The target is an S1 motif domain-containing protein from Actinomycetes.

Target sequence: MNPREHPELEAFLSSLEAGRRMSGEVAAIERFGVFVKLDEGPDHPVFPGVGFVTIPELTWRYIDAAGDVVRVGQRVTTEFLQYDTSNMEARLSLRATQPDPFQAFADKSAVGQQMRGQVTKVVPIGVFVRVADGIEGLVHEQDLTSAPLVGDEITVVITEIDRVLRRLRLASGRG

Starting minibinder sequence: DEEVEEFVDFLYDEYGPEVFDELELDEESFRELIRELVKEYSLSEAKELFKRGGLDTIRYFFR

Folding the sequences together gives this model.
């Protein structure tokens, strides 16, 4: 999009600073993200809302669909991340207004810790295991001692905790 | 498999080869994850998802 053709929208978006709280209404839900009609600023000439929330920014949890977290018409409060000049959009985060459950889990966990978890997904490279509410880790196939099925409860041990990437690596435990 | 290779080419064009360093996956494992993704999403939906979402979306789906 050409900012010179939309000077009011460009001026508005350029005025925003990262971290600003912005309220609006969910205008459309797509498989690639969520459009938000902001309470302030001009309308978008092409999209149903000036605000856009990517899938990872909807919630700290892994989700199957955006419609499981928000609905069209829903009032939301978000955090402005950055101006997306390519689409003339405000990139927003809904999850930034919520505490990150991974950090709380990491605070009370350690490499070598053993715990029970439930297999939530089997993929070619291994299995994902839920070890706490909203917390999943990956057991690579090379670290599996058996071929578990979705729903199985297994013992795992933490082999890596990455706070920056929010990544939990697991291996099969002793029982 | 033609869809898998087309999507791999898309990701290389969009993000360059360094995108795969972030994933800690070998090429075969990566292709298997793409195969799972394109079963769930159409190829065009998958491209739009990662075109807008950037590296954060890649880490989300391929962790």
């Amino acid at each position: 999009m050409n900012p010179r053709e939309h000077p009011e929208l460009e001026a508005f978006l350029s005025s925003l600073e990262a971290g600003r709280r912005m309220s609006g209404e969910v205008a459309a839900i797509e498989r690639f993200g969520v459009f938000v009609k902001l309470d302030e600023g001009p309308d978008h000439p092409v999209f149903p809302g000036v605000g856009f929330v990517t899938i990872p920014e909807l919630t700290w949890r892994y989700i199957d669909a955006a419609g499981d977290v928000v609905r069209v018409g829903q009032r939301v409060t978000t955090e402005f991340l950055q101006y997306d000049t390519s689409n003339m959009e405000a990139r927003l985060s809904l999850r930034a207004t919520q505490p990150d459950p991974f950090q709380a889990f990491a605070d009370k966990s350690a490499v070598g810790q053993q715990m029970r978890g439930q297999v939530t997904k089997v993929v070619p490279i291994g299995v994902f295991v839920r070890v706490a509410d909203g917390i999943e880790g990956l057991v690579h196939e090379q670290d599996l001692t058996s071929a578990p099925l979705v729903g199985d409860e297994i013992t795992v041990v933490i082999t890596e905790i990455d706070r920056v990437l929010r990544r939990l690596r697991l291996a099969s435990g002793r029982g | 498999d033609e869809e898998v290779e087309e999507f791999v080419d898309f990701l290389y064009d969009e993000y360059g080869p360094e995108v795969f360093d972030e994933l800690e996956l070998d090429e075969e494992s990566f292709r298997e994850l793409i195969r799972e993704l394109v079963k769930e999403y159409s190829l065009s939906e998958a491209k739009e998802l990662f075109k807008r979402g950037g590296l954060d979306t890649i880490r989300y789906f391929f962790r």

All structures and binding outcomes described here are computational predictions, not measurements.

## Step 1: Positions 41 and 60

Consider changing binder tyrosine 41 to glutamate and tyrosine 60 to phenylalanine. Predicted affinity is lowered, and the starting design remains the current lead. Tyr41 rests against target Arg31, while Tyr60 contacts target Ile55, Pro56 and Tyr62 and hydrogen-bonds to the Ile63 backbone. Phenylalanine lacks the hydroxyl for that bond, but the variant cannot be placed reliably, and either substitution could be responsible.

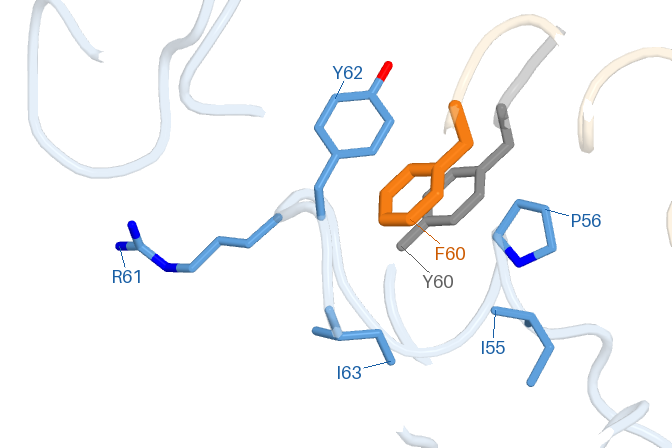
Tyrosine 60 to phenylalanine, overlaid on the earlier pose, with the old side chain gray, the new one orange, and target Ile55, Pro56, Tyr62 and Ile63 blue. Each close-up shows one of several predicted models, with close polar atoms joined by dashes; the text counts only contacts that most of the models share.

## Step 2: Position 23

Changing leucine 23 to phenylalanine improves predicted binding and is carried forward. The leucine has no consistent partner, whereas the larger ring grazes target Arg167. Nearby, binder Glu22 gains contact with target Leu165, and binder Leu25 with target Ile125, suggesting that the whole loop settles more favorably.

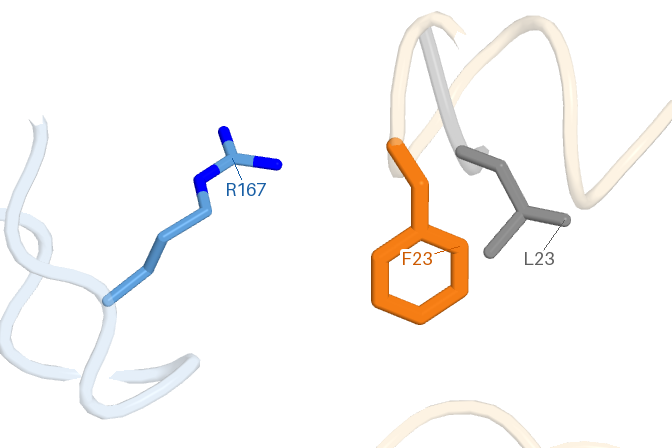
Leucine 23 to phenylalanine, beside target Arg167.

## Step 3: Positions 25, 41 and 62

The variant changing leucine 25 to methionine, tyrosine 41 to tryptophan and phenylalanine 62 to leucine is predicted to bind more strongly and becomes the current lead. Positions 25 and 41 keep their respective target partners, Ile125 and Arg31. Position 62, in helix 4, trades target Ile125 for the similarly hydrophobic Val123 and Phe128. Binder Glu22 and Glu24 also gain backbone hydrogen bonds with target Arg169 and His140. No single substitution can take the credit.

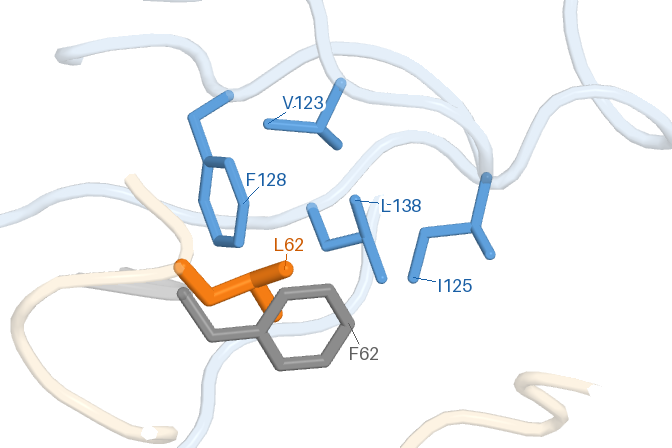
Phenylalanine 62 to leucine, among target Val123, Ile125, Phe128 and Leu138.

## Step 4: Position 52

With arginine 52 changed to tyrosine, the modelled complex is likely looser, so the current lead stands. From helix 3, Arg52 forms a salt bridge with target Glu89 and a backbone hydrogen bond with target Arg91. Tyrosine lies against target Phe32 and Phe52 but makes neither bond, and aromatic contact apparently fails to compensate.

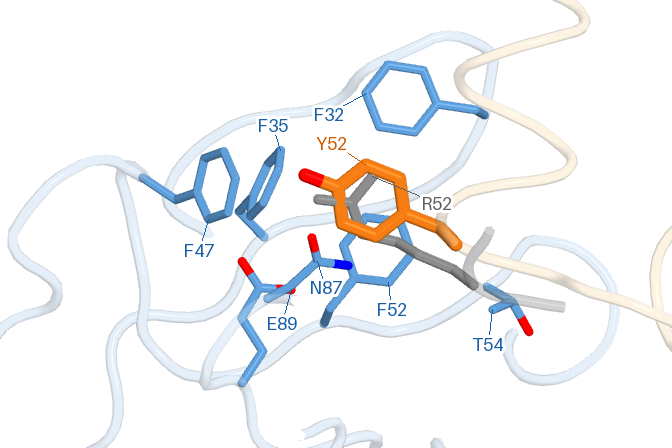
Arginine 52 to tyrosine, near target Phe32, Phe52 and Glu89.

## Step 5: Positions 24 and 45

On changing glutamate 24 to aspartate and glutamate 45 to asparagine, predicted affinity rises, and both are kept. Asp24 retains its contacts with target His140 but loses the salt bridge to target Arg169. In helix 3, Asn45 replaces a salt bridge to target Arg31 with simple contact. These losses do not explain the gain, although new contact between binder Phe61 and target Tyr62 may contribute.

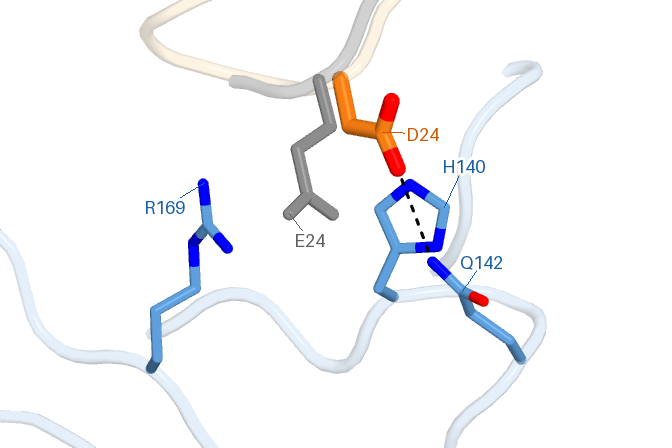
Glutamate 24 to aspartate, near target His140, Gln142 and Arg169.

## Step 6: Position 52

Consider arginine 52 to tyrosine on this updated lead. Predicted affinity is greatly lowered, and arginine stays. No dependable binding arrangement emerges, so losing the salt bridge to target Glu89 is only a possible cause.

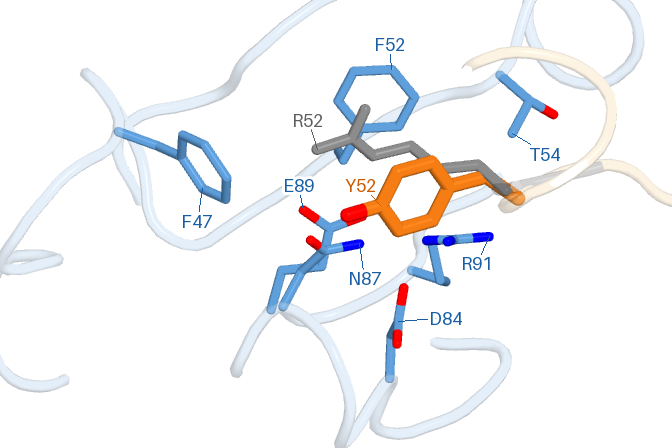
Arginine 52 to tyrosine, overlaid on the earlier pose near target Phe52, Glu89 and Arg91.

## Step 7: Positions 52 and 53

Changing arginine 52 to tyrosine and glycine 53 to glutamine greatly weakens predicted binding, and neither is kept. Tyr52 meets target Phe32 and Phe52 and preserves the backbone bond with Arg91, but not the salt bridge. Where glycine only brushes target Arg91, Gln53 reaches target Thr54 and Pro56 and hydrogen-bonds to the Ile55 backbone. Binder Asp24, Phe61 and Arg63 lose contacts, however, so local gains may come at a cost elsewhere.

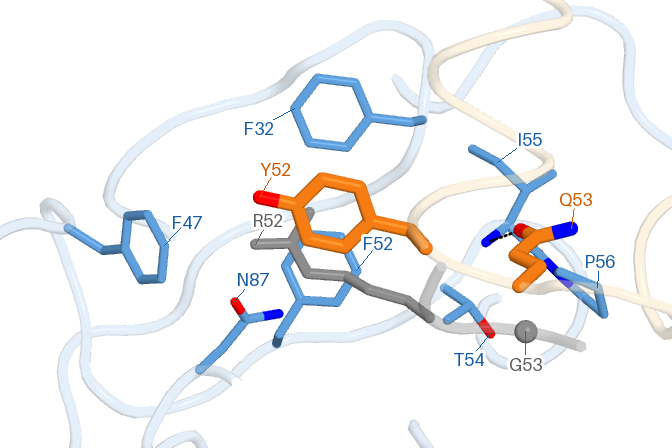
Arginine 52 to tyrosine and glycine 53 to glutamine, near target Phe32, Phe52, Thr54, Ile55 and Pro56.

## Step 8: Position 52

The arginine 52 to valine variant is predicted to be a far weaker binder and is discarded. Short, uncharged valine cannot form the salt bridge with target Glu89 and probably offers less surface to target Phe52, though its placement is too uncertain to tell.

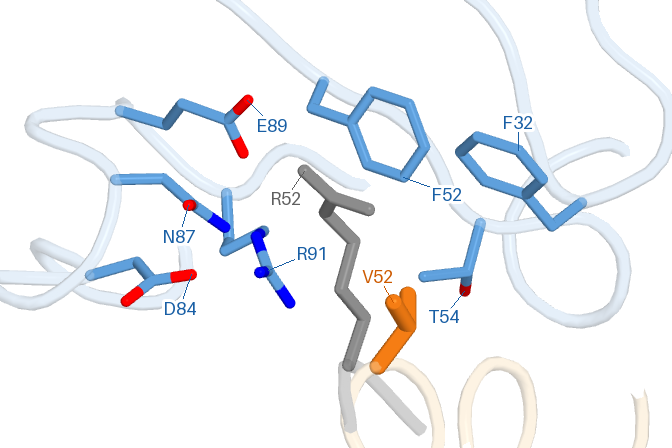
Arginine 52 to valine, with target Phe52, Glu89 and Arg91.

## Step 9: Position 22

With glutamate 22 changed to aspartate, the modelled complex is likely much looser, and glutamate stays. This loop residue's backbone hydrogen bond moves from target Arg169 to Arg167, while binder Phe61 and Arg63 lose contacts. Since the charge is unchanged, side-chain length seems to matter.

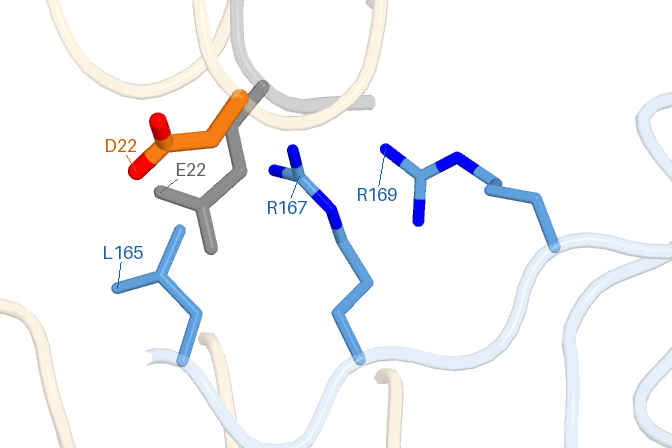
Glutamate 22 to aspartate, near target Leu165, Arg167 and Arg169.

## Step 10: Position 62

For the leucine 62 to glutamate variant, predicted affinity falls sharply, leaving the current lead in place. Leu62 nestles against target Val123 and Phe128, where a carboxylate would presumably shed water with little in return. The variant's own contacts cannot be assigned reliably.

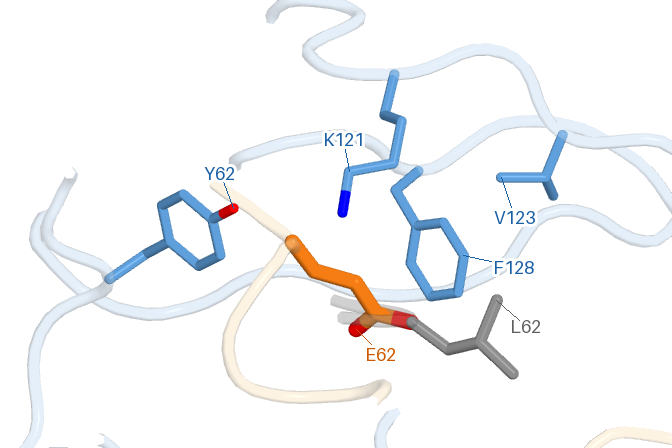
Leucine 62 to glutamate, overlaid on the earlier pose near target Val123 and Phe128.

## Step 11: Positions 29, 33 and 52

Consider serine 29 to glutamine, leucine 33 to phenylalanine and arginine 52 to tyrosine together. Predicted affinity is raised, and all three enter the current lead. In helix 2, Ser29 only skims target Pro124 and Ile125, whereas Gln29 lies against both and hydrogen-bonds to target Glu141 and the Pro124 backbone. Phe33 also meets that proline, where leucine has no stable contact.

Tyr52 now fits among target Phe32, Phe52, Thr54 and Arg91, with hydrogen bonds to target Asn87 and Glu89 replacing the salt bridge. Because tyrosine alone is unfavorable, the helix 2 substitutions plausibly enable this fit, though their separate roles are unknown.

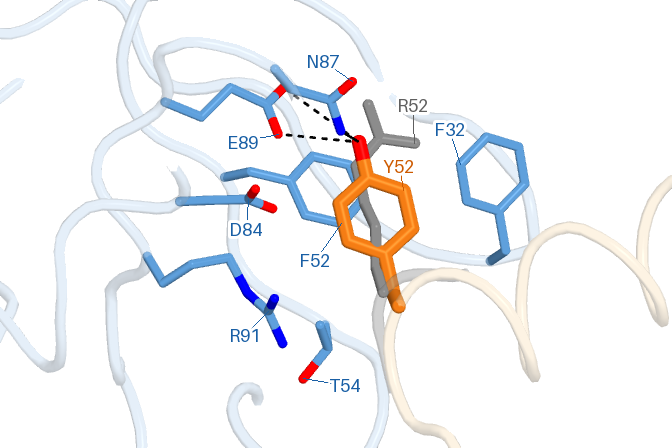
Arginine 52 to tyrosine, among target Phe32, Phe52, Asn87, Glu89 and Arg91.

## Step 12: Positions 24 and 48

Changing aspartate 24 to glutamate and glutamate 48 to methionine leaves predicted binding about the same, and neither is adopted. Position 24 still engages target His140, and position 48, in helix 3, still touches target Phe32, apparently without needing a charge.

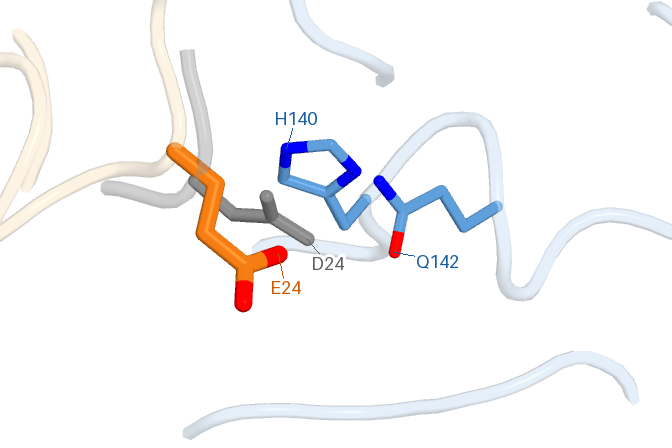
Aspartate 24 to glutamate, near target His140 and Gln142.

## Step 13: Position 62

The leucine 62 to phenylalanine variant is predicted to bind far more weakly, so leucine stays. Leu62 now contacts target Ile125, and the bulkier ring yields no trustworthy placement. Since earlier designs accommodate phenylalanine, the intervening substitutions may have altered the space available.

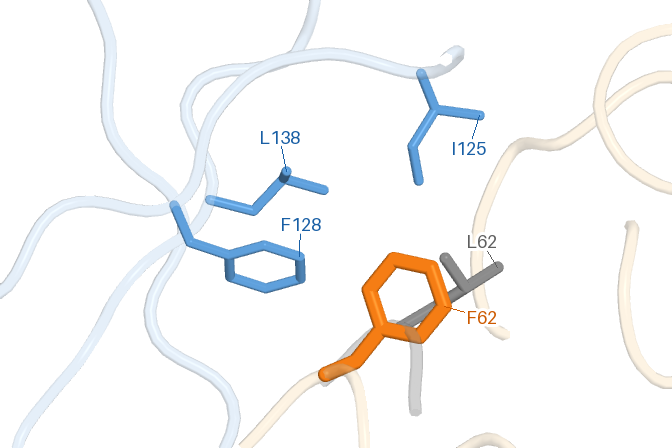
Leucine 62 to phenylalanine, with target Ile125, Phe128 and Leu138.

## Step 14: Positions 48 and 63

With glutamate 48 changed to methionine and arginine 63 to isoleucine, the modelled complex is likely much looser, and both are dropped. Met48 preserves contact with target Phe32. The binder's terminal Arg63 lies along target Tyr62 and Phe128, forms a salt bridge with Glu136 and makes a backbone hydrogen bond with Arg169, whereas isoleucine makes only glancing contacts. Because Met48 is tolerated in step 12, losing arginine is the likelier cause.

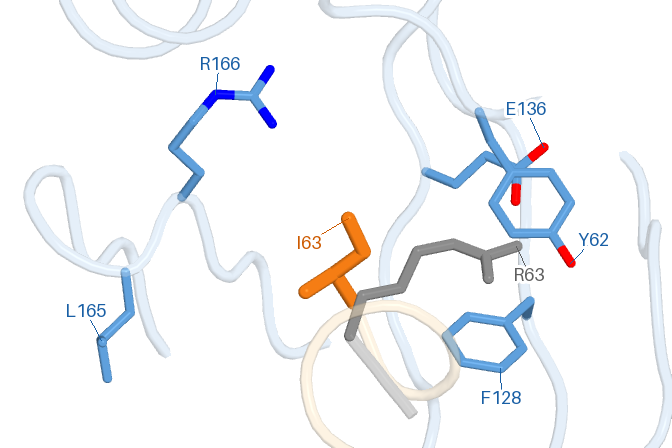
Arginine 63 to isoleucine, near target Tyr62, Phe128 and Glu136.

## Step 15: Positions 29, 49 and 61

On changing glutamine 29 to arginine, leucine 49 to phenylalanine and phenylalanine 61 to isoleucine, predicted affinity falls, and the current lead stands. Arg29 forms a salt bridge with target Glu141 but loses Ile125 and the bond to the Pro124 backbone. Phe49 adds target Arg31 and Ile55 to the existing Phe32 contact, while Ile61 retains little of the ring's contact with target Tyr62. The losses apparently outweigh the gains, but cannot be assigned to one substitution.

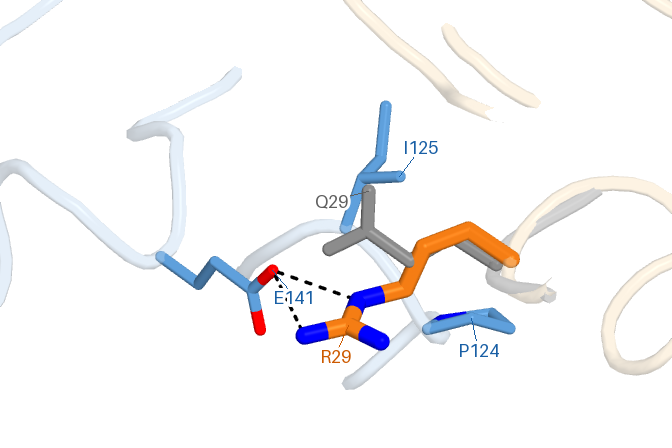
Glutamine 29 to arginine, near target Pro124, Ile125 and Glu141.

## Step 16: Position 24

Consider aspartate 24 to glutamate alone. Predicted affinity is neither appreciably raised nor lowered, and aspartate stays. Both residues touch target His140 and make a backbone hydrogen bond with it, which may explain why length matters little here.

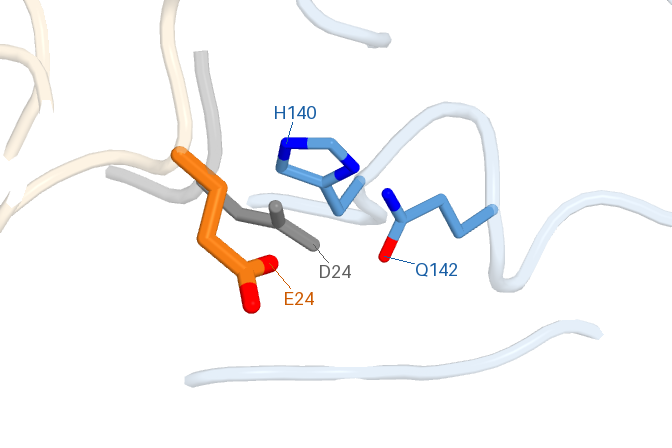
Aspartate 24 to glutamate, beside target His140 and Gln142.

## What the target favors

The best design is that of step 11, predicted to bind far better than the start. It carries the new residues Phe23, Asp24, Met25, Gln29, Phe33, Trp41, Asn45, Tyr52 and Leu62.

Final sequence: DEEVEEFVDFLYDEYGPEVFDEFDMDEEQFREFIRELVKEWSLSNAKELFKYGGLDTIRYFLR

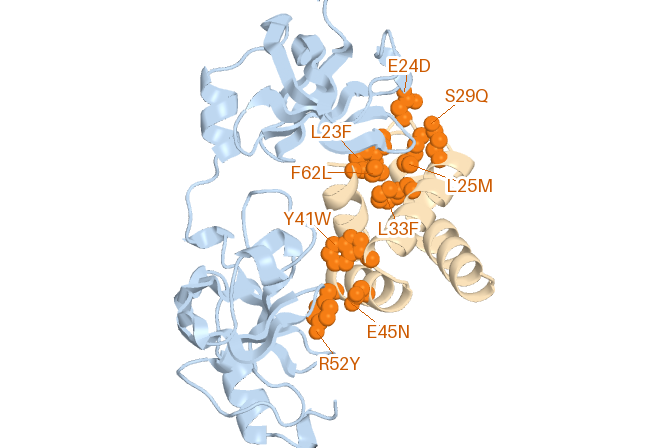
The final complex, with the target pale blue, the binder pale orange and side chains that differ from the start as orange spheres.

The predictions favor covering target Pro124 and Ile125 with hydrophobic side chains at binder positions 23, 25, 33 and 62, alongside a hydrogen-bonding glutamine at 29. Binder aromatics extend the interface, with Trp41 against target Arg31, and Tyr60 and Phe61 against target Tyr62. Long charged residues appear to suit positions 22 and 63, where glutamate pairs with target Arg167 and arginine with target Glu136. Position 52 favors a large side chain that bonds to target Glu89: arginine, or tyrosine when Gln29 and Phe33 accompany it.

Binder position 24 accepts either acidic residue, and 48 appears to tolerate methionine. The predictions disfavor shortening Glu22, valine at 52, glutamate at 62 and probably isoleucine at 63, as well as restoring phenylalanine at 62 in the final design.